# Editing a minibinder against the protease Prp

The target is the ribosomal processing cysteine protease Prp from Ruminococcus, and the starting design is a helical minibinder of 84 residues. At the outset it has no reliable predicted position on the target. Every structure and outcome described here comes from a computer model and has not been verified by experiment.

Target: MTKVDFLLHDGLITGFTITDHAEYGEEGSDILCAAISSAAYMTVNTITDILGIVVGVEVKDGYMEVKLEEEDAPKAKTILDGFQLHIQGLKEEYDEFIKIKISEV

Starting design: SSSEYLEAFKKSLKEQVKALAKIDKELAEKYLEKLEKADPKDAMKIFAEFWKEMAEKNKDKGGVFKPNAEFFADLAEFLEKLAQ

This is the structural model for those sequences.
Amino acid sequence: MTKVDFLLHDGLITGFTITDHAEYGEEGSDILCAAISSAAYMTVNTITDILGIVVGVEVKDGYMEVKLEEEDAPKAKTILDGFQLHIQGLKEEYDEFIKIKISEV
Amino acid sequence: SSSEYLEAFKKSLKEQVKALAKIDKELAEKYLEKLEKADPKDAMKIFAEFWKEMAEKNKDKGGVFKPNAEFFADLAEFLEKLAQ
């Protein structure tokens, strides 16, 4: 089960975590992990390399953490909202394999 | 953004295609060559085409390929409209 936690402050996404990317014995979980990772890296790289915003990123096996400063969250709102909508769409197809959490920070 | 950021962005897209070679090696190699030769400003469009072709080749494998292809196509259009 892949867990995606969106970190919110005053209705704005300020970060997200992706955990438990481990395979779940069913064929297709590698493809789902690849799809989630690809979208997450695209989101981060667009923020850093196109918008020029400094982003705190920690990546290790089965774990990714992304955090923006509060003052920068409005600048990346469109991209982060788009990522959230995308993850929600993947969950509709892979409901048993994705858990989405919203955490107020 | 400057050409320096666009080169870094193109490099990151190439690394993602390399990681996706485990899904389809031949397609990944095709698009790595396309990205290598591409002007950095066109890299996101090429990456979106890669996912679109994966979606066509994998229509029977659930919904992950099509939603991702649409996400990257929309992002490519957004970045193009952002127009530097």
């Amino acid at each position: 089960m892949t867990k995606v936690d969106f970190l919110l402050h005053d209705g704005l996404i300020t970060g997200f975590t992706i955990t438990d990317h481990a395979e779940y014995g069913e064929e297709g979980s590698d493809i789902l992990c690849a799809a989630i990772s690809s979208a997450a890296y695209m989101t981060v790289n667009t923020i850093t390399d196109i918008l020029g915003i400094v982003v705190g990123v920690e990546v290790k096996d089965g774990y990714m953490e992304v955090k923006l400063e509060e003052e920068d969250a409005p600048k990346a709102k469109t991209i982060l909202d788009g990522f959230q909508l995308h993850i929600q769409g993947l969950k509709e197809e892979y409901d048993e394999f994705i858990k989405i959490k919203i955490s107020e920070v | 953004s400057s050409s320096e950021y666009l080169e870094a962005f193109k490099k990151s897209l190439k690394e993602q295609v390399k990681a996706l070679a485990k899904i389809d090696k031949e397609l990944a190699e095709k698009y790595l060559e396309k990205l290598e030769k591409a002007d950095p400003k066109d890299a996101m469009k090429i990456f979106a085409e890669f996912w679109k072709e994966m979606a066509e080749k994998n229509k029977d494998k659930g919904g992950v390929f099509k939603p991702n292809a649409e996400f990257f196509a929309d992002l490519a259009e957004f970045l193009e409209k952002l127009a530097q």

Each variant is built on the baseline, the best design so far, and compared with it. Edits always refer to binder residues.

Variant 1. With S3E, the binder is predicted to bind the target less readily. The edit puts a negative charge near the start of helix 1, in place of a small polar side chain. The binder finds no settled position with either residue, so there are no contacts to explain the drop. The starting design remains the baseline.

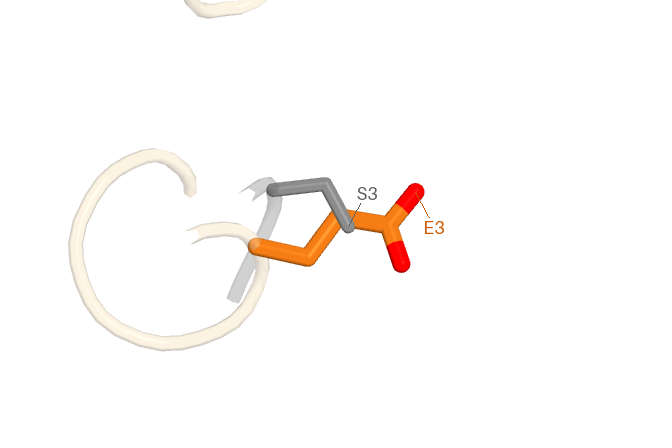
S3E, with the old binder laid onto the new pose, the old side chain gray and the new one orange; target residues are blue in the close-ups, but none is near enough to appear here. In every panel, a dashed line is a polar contact in that particular model; the text goes by what most predictions agree on, which may be fewer bonds.

Variant 2. The binder bearing V64F is expected to stick to the target less well than the baseline. A small branched side chain in helix 4 becomes an aromatic ring, which offers more hydrophobic surface but needs more room. The placement stays uncertain, leaving the cause open, and V64 is kept.

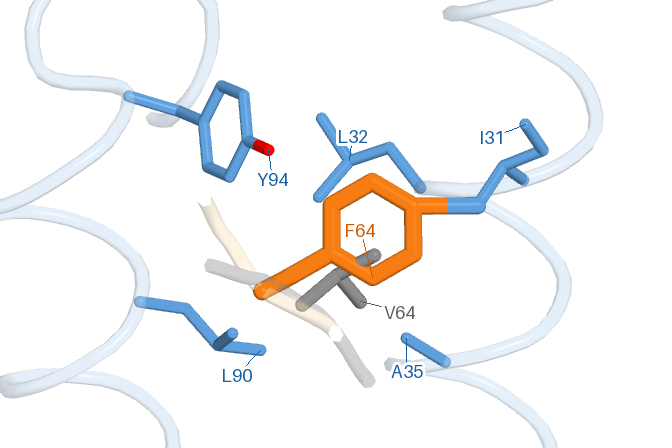
V64F, shown with target residues I31, L32, A35, L90 and Y94.

Variant 3. For F71L, the predicted verdict is a loss. This edit goes the other way in helix 4, trading a ring for a smaller aliphatic side chain. Neither version docks convincingly, so the loss cannot be traced to any contact. F71 stays.

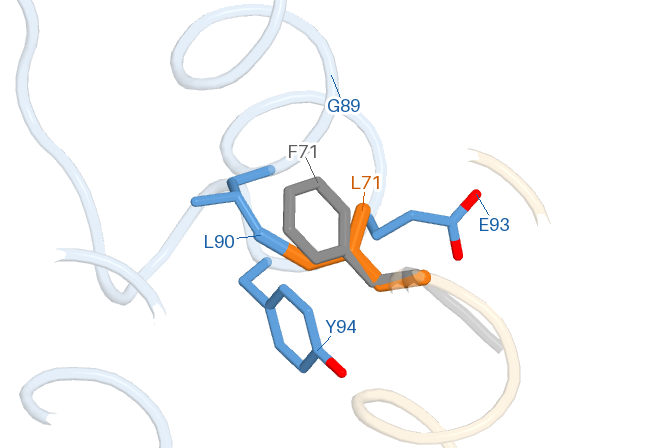
F71L, with the old binder laid onto the new pose, beside target residues G89, L90, E93 and Y94.

Variant 4. Given L75F, the binder engages the target less readily in the model. One helical turn beyond position 71, the edit adds aromatic bulk. It yields no dependable arrangement of the two proteins to interpret, and it is dropped.

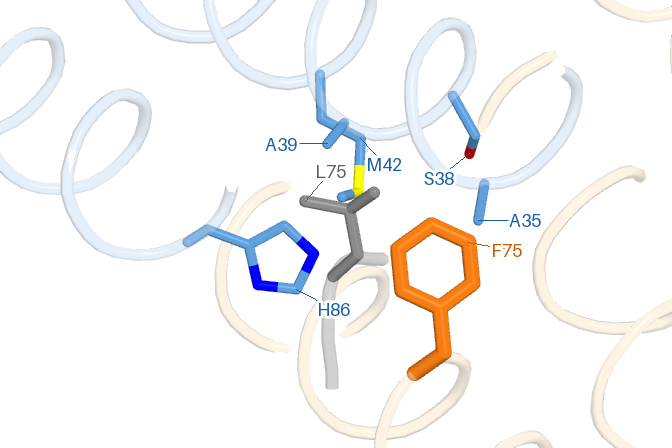
L75F, with the old binder laid onto the new pose, near target residues A35, S38, A39, M42 and H86.

Variant 5. The binder bearing Y5R is predicted to stick far better than the baseline. With tyrosine at this helix 1 position it had no defined placement, and with arginine it has one. R5 hydrogen bonds to the backbone of target D49 and lies against D49 and the loop residue G52. Arginine is long, flexible and positively charged, which plausibly suits an acidic spot with an accessible backbone oxygen. Y5R becomes the baseline.

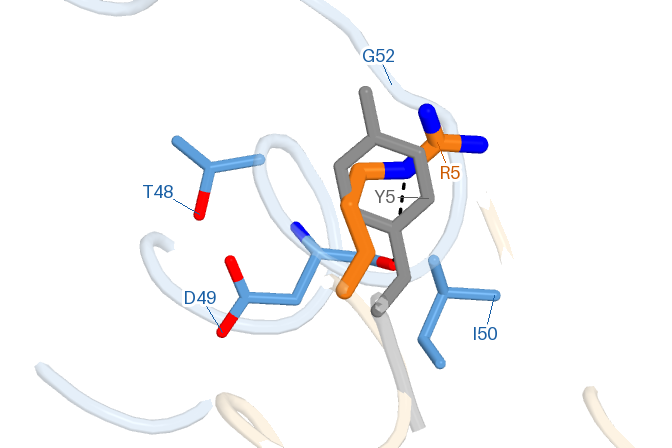
Y5R, shown with target residues T48, D49, I50 and G52.

Variant 6. For L6M/L20I, the computed verdict is a loss. Both positions lie in helix 1. L6 only grazes target D49 and I50, whereas methionine rests against I50. L20 brushes target A34 and S38, and isoleucine brushes only A34. Elsewhere, binder Q16, G63 and V64 pick up contacts with target Y41, Y94 and L32 respectively, while binder M44 and L75 lose hold of target M42. Weaker coverage of that methionine may outweigh the gains, but the effects of the two edits cannot be separated. Neither is kept.

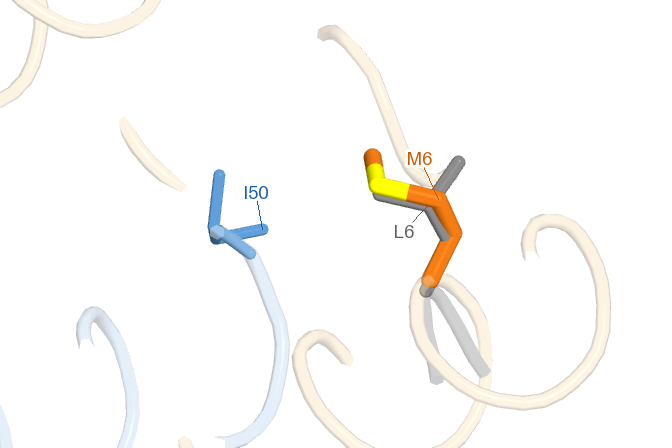
L6M, shown with target residue I50.

Variant 7. With F9L/N68L, the binder is predicted to bind much less readily. In the baseline, F9 in helix 1 spreads across target M42, N45, T46, D49 and I50. N68 in helix 4 sits against target A35 and hydrogen bonds to its backbone and to H86. After the edits, the binder no longer has a reliable placement. Leucine lacks both the broad face of phenylalanine and the polar amide of asparagine, so either change could be responsible. Both are discarded.

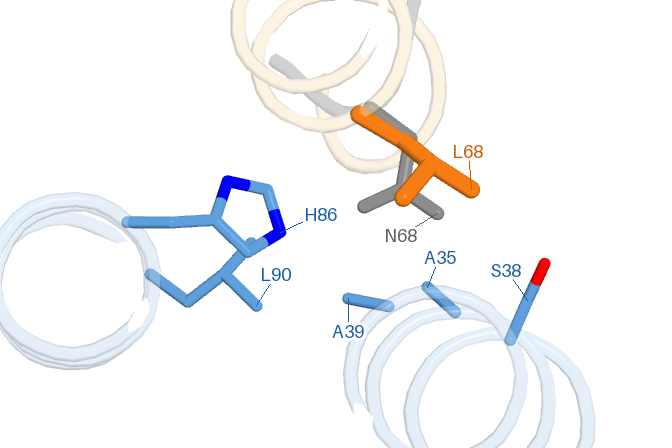
N68L, shown with target residues A35, S38, A39, H86 and L90.

Variant 8. The binder bearing L79F is expected to hold the target less well than the baseline. Leucine and phenylalanine at this helix 4 position both lean on target T46 and I50, so the ring finds no new partner. Binder Q16 gains a hydrogen bond to target S38, the backbone of binder G63 gains one to Y94, and binder V64 meets L32. These contacts do not explain the decline, and they show that a busier interface need not be a better one. L79 stays.

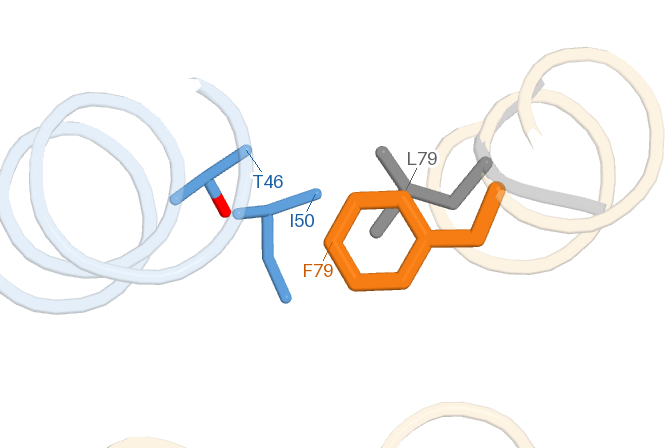
L79F, shown with target residues T46 and I50.

Variant 9. For G63D/L75Q, the predicted verdict is a gain. Both edits fall in helix 4. G63 skims target E93 and Y94, and aspartate skims only Y94. Q75 lies against target M42 as leucine did, probably using the nonpolar stem of its side chain. The surroundings shift as well: binder F71 gains contact with M42 while binder F9, L13 and F47 lose it, and binder Q16 settles against target Y41. This rearrangement may be what helps, although neither edit can be credited alone. Both join the baseline.

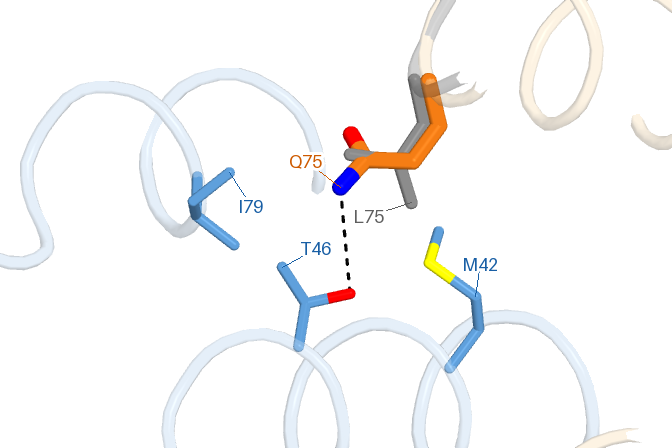
L75Q, shown with target residues M42, T46 and I79.

Variant 10. Carrying F78Y, the binder is modelled as binding less readily. Either ring, toward the end of helix 4, rests on target T78 and I79, and the added hydroxyl gains no hydrogen bond to the target. A polar group without a partner may be a liability beside a hydrophobic patch, though the unchanged contacts cannot confirm this. F78 is retained.

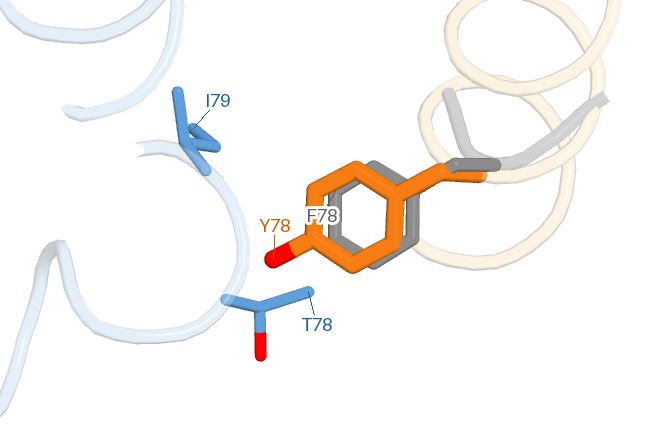
F78Y, shown with target residues T78 and I79.

Variant 11. The binder bearing N68E is predicted to stick far worse than the baseline. Glutamate still touches target A35 and hydrogen bonds to H86, now also pressing against that histidine. However, the bond to the A35 backbone is gone, and binder W51 loses contact with target S38. The likely reason is that asparagine can both donate and accept hydrogen bonds, whereas a charged glutamate only accepts and cannot satisfy a backbone carbonyl. The leucine of variant 7 could not donate either. N68 stays.

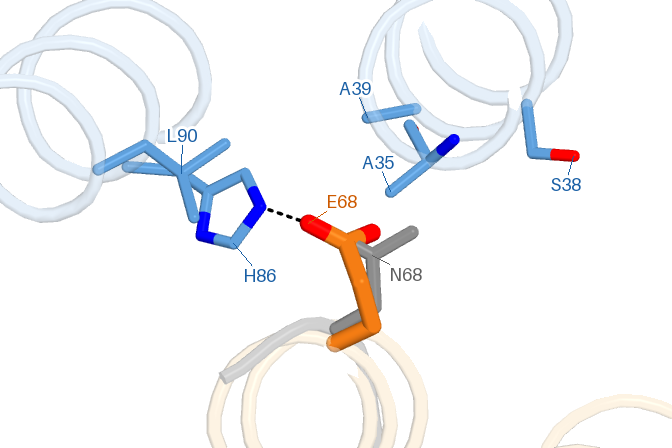
N68E, shown with target residues A35, S38, A39, H86 and L90.

Variant 12. For L82A, the computed verdict is a loss. L82, near the binder's C terminus in helix 4, makes only glancing contact with target I50 and L51, and alanine makes no lasting contact at all. Even light hydrophobic cover at the edge of the interface may be useful, or the leucine may support the binder's own fold. The edit is dropped.

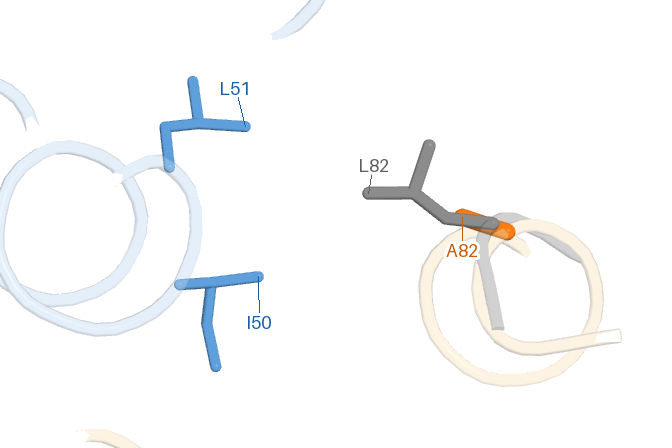
L82A, shown with target residues I50 and L51.

Variant 13. With Q16N, the binder is predicted to bind the target more readily. In the baseline, this helix 1 glutamine rests on target Y41. Asparagine, shorter by one methylene, sits against target S38 instead and hydrogen bonds to both its side chain and its backbone. The amide chemistry is unchanged, so the benefit probably comes from a reach that better matches the serine. Q16N is carried into the baseline.

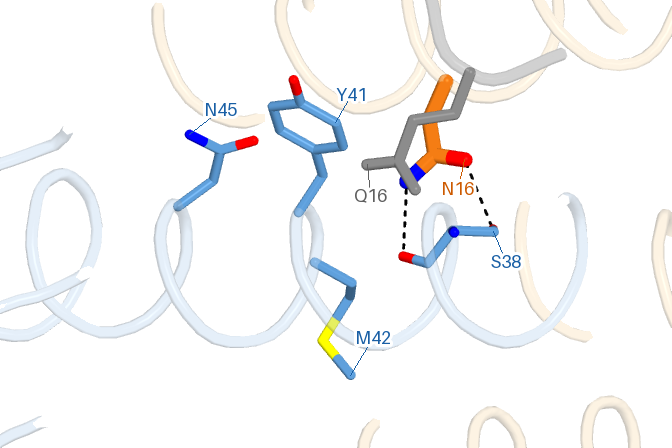
Q16N, shown with target residues S38, Y41, M42 and N45.

Variant 14. The binder bearing R5Y/F78N is expected to stick far worse than the baseline. The edits remove the arginine lying on target D49 and G52 and the ring lying on target T78 and I79, and the binder loses its defined position. Every earlier design with Y5 also lacked one, which makes the reversion a strong suspect. F78N is not tested alone, so its share is unknown. Neither edit is kept.

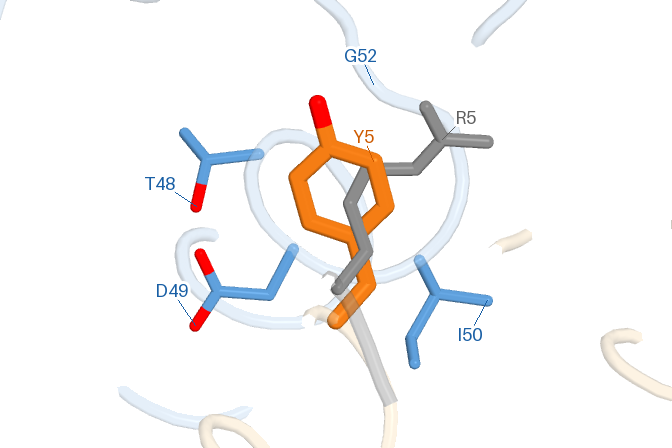
R5Y, shown with target residues T48, D49, I50 and G52.

Variant 15. For F71N, the predicted verdict is a large loss. F71 in helix 4 nestles among target A39, M42, F83 and H86. Asparagine retains only H86, touching it and forming a hydrogen bond. Binder F9, F65 and N68 gain contacts with target M42, A35 and H86 respectively, without making up the difference. A small amide seems a poor filling for this largely hydrophobic site. Leucine also fared worse in variant 3, albeit in a binder with no settled placement, which hints that ring size or shape matters too. F71 stays.

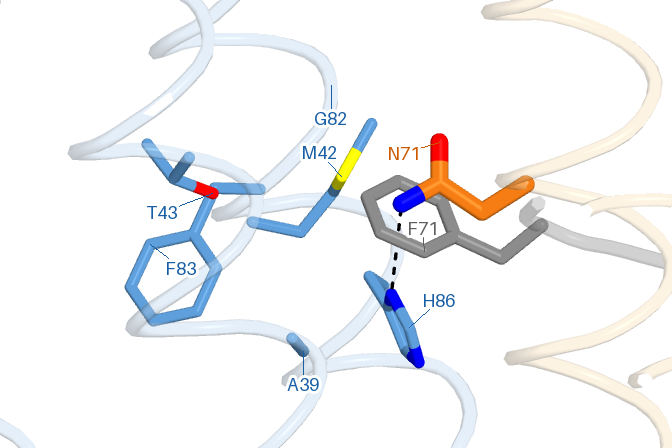
F71N, shown with target residues A39, M42, T43, G82, F83 and H86.

Variant 16. Given R5F, the binder binds much less readily in the model. R5 reaches both D49 and G52 on the target, while phenylalanine touches only D49. This single edit isolates position 5, where both tyrosine and phenylalanine now compare badly with arginine. The site appears to reward positive charge and flexible reach over aromatic surface, and R5 is retained.

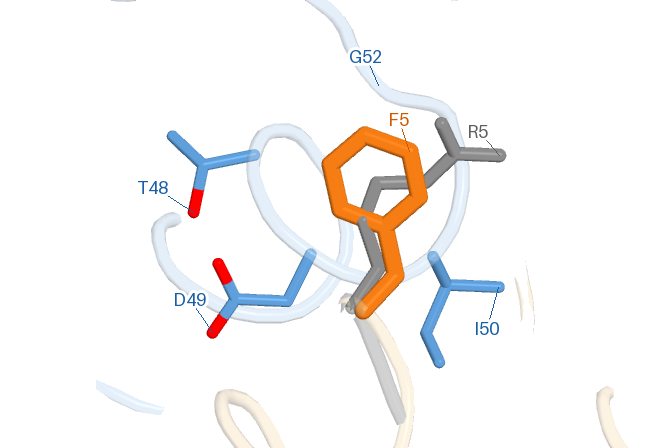
R5F, shown with target residues T48, D49, I50 and G52.

Variant 17. The binder bearing W51S is predicted to stick far worse than the baseline. W51 in helix 3 lies against target S38, and serine keeps no steady contact with the target. The effect is large for such a modest footprint, so the tryptophan may also brace the binder's helices from within. W51 stays.

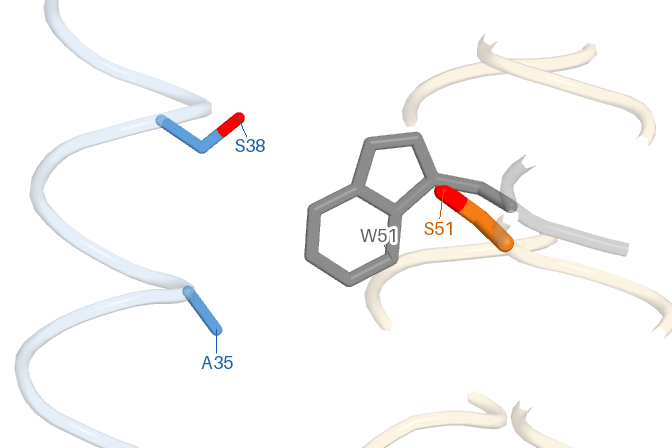
W51S, shown with target residues A35 and S38.

The best design overall is variant 13, which carries Y5R/Q16N/G63D/L75Q. It is predicted to bind far better than the starting design, and its interface is modelled with confidence.

Final design: SSSERLEAFKKSLKENVKALAKIDKELAEKYLEKLEKADPKDAMKIFAEFWKEMAEKNKDKGDVFKPNAEFFADQAEFLEKLAQ

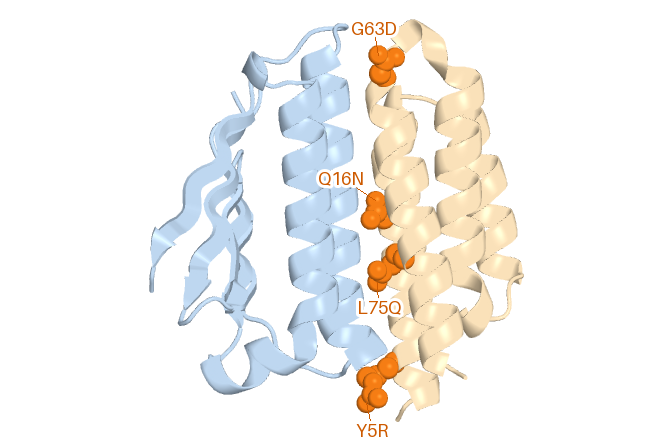
The whole final complex, with the target pale blue, the binder pale orange and the side chains that differ from the start as orange spheres.

Against this mostly helical face of Prp, the predictions favor hydrophobic packing combined with precisely placed polar groups. On binder helix 1, they favor arginine at position 5 beside target D49 and G52, and a short amide at position 16 bonding to target S38. Between them, F9 covers target N45, T46, D49 and I50, and S12 hydrogen bonds to N45, although neither is tested alone. On helix 3, they favor keeping the bulky W51 next to target S38.

On helix 4, the predictions favor asparagine at position 68, linking the target's A35 backbone and H86. They favor phenylalanine at 71, among target A39, M42, F83 and H86, and again at 78, over target T78 and I79. Leucine is preferred at 79 and 82, near target I50, while D63 and Q75 are supported only as a pair. Binder M44, F72 and Q75 help cover target M42, and binder V64, F65 and P67 extend the interface toward target I31, L32, L90 and Y94.

The changes the predictions disfavor are aromatic rings at binder positions 5 and 79, glutamate at 68, polar groups at 71 or 78, and small side chains at 51 or 82. Throughout, they favor a side chain whose length and chemistry match its target partner over one that merely adds bulk or contacts.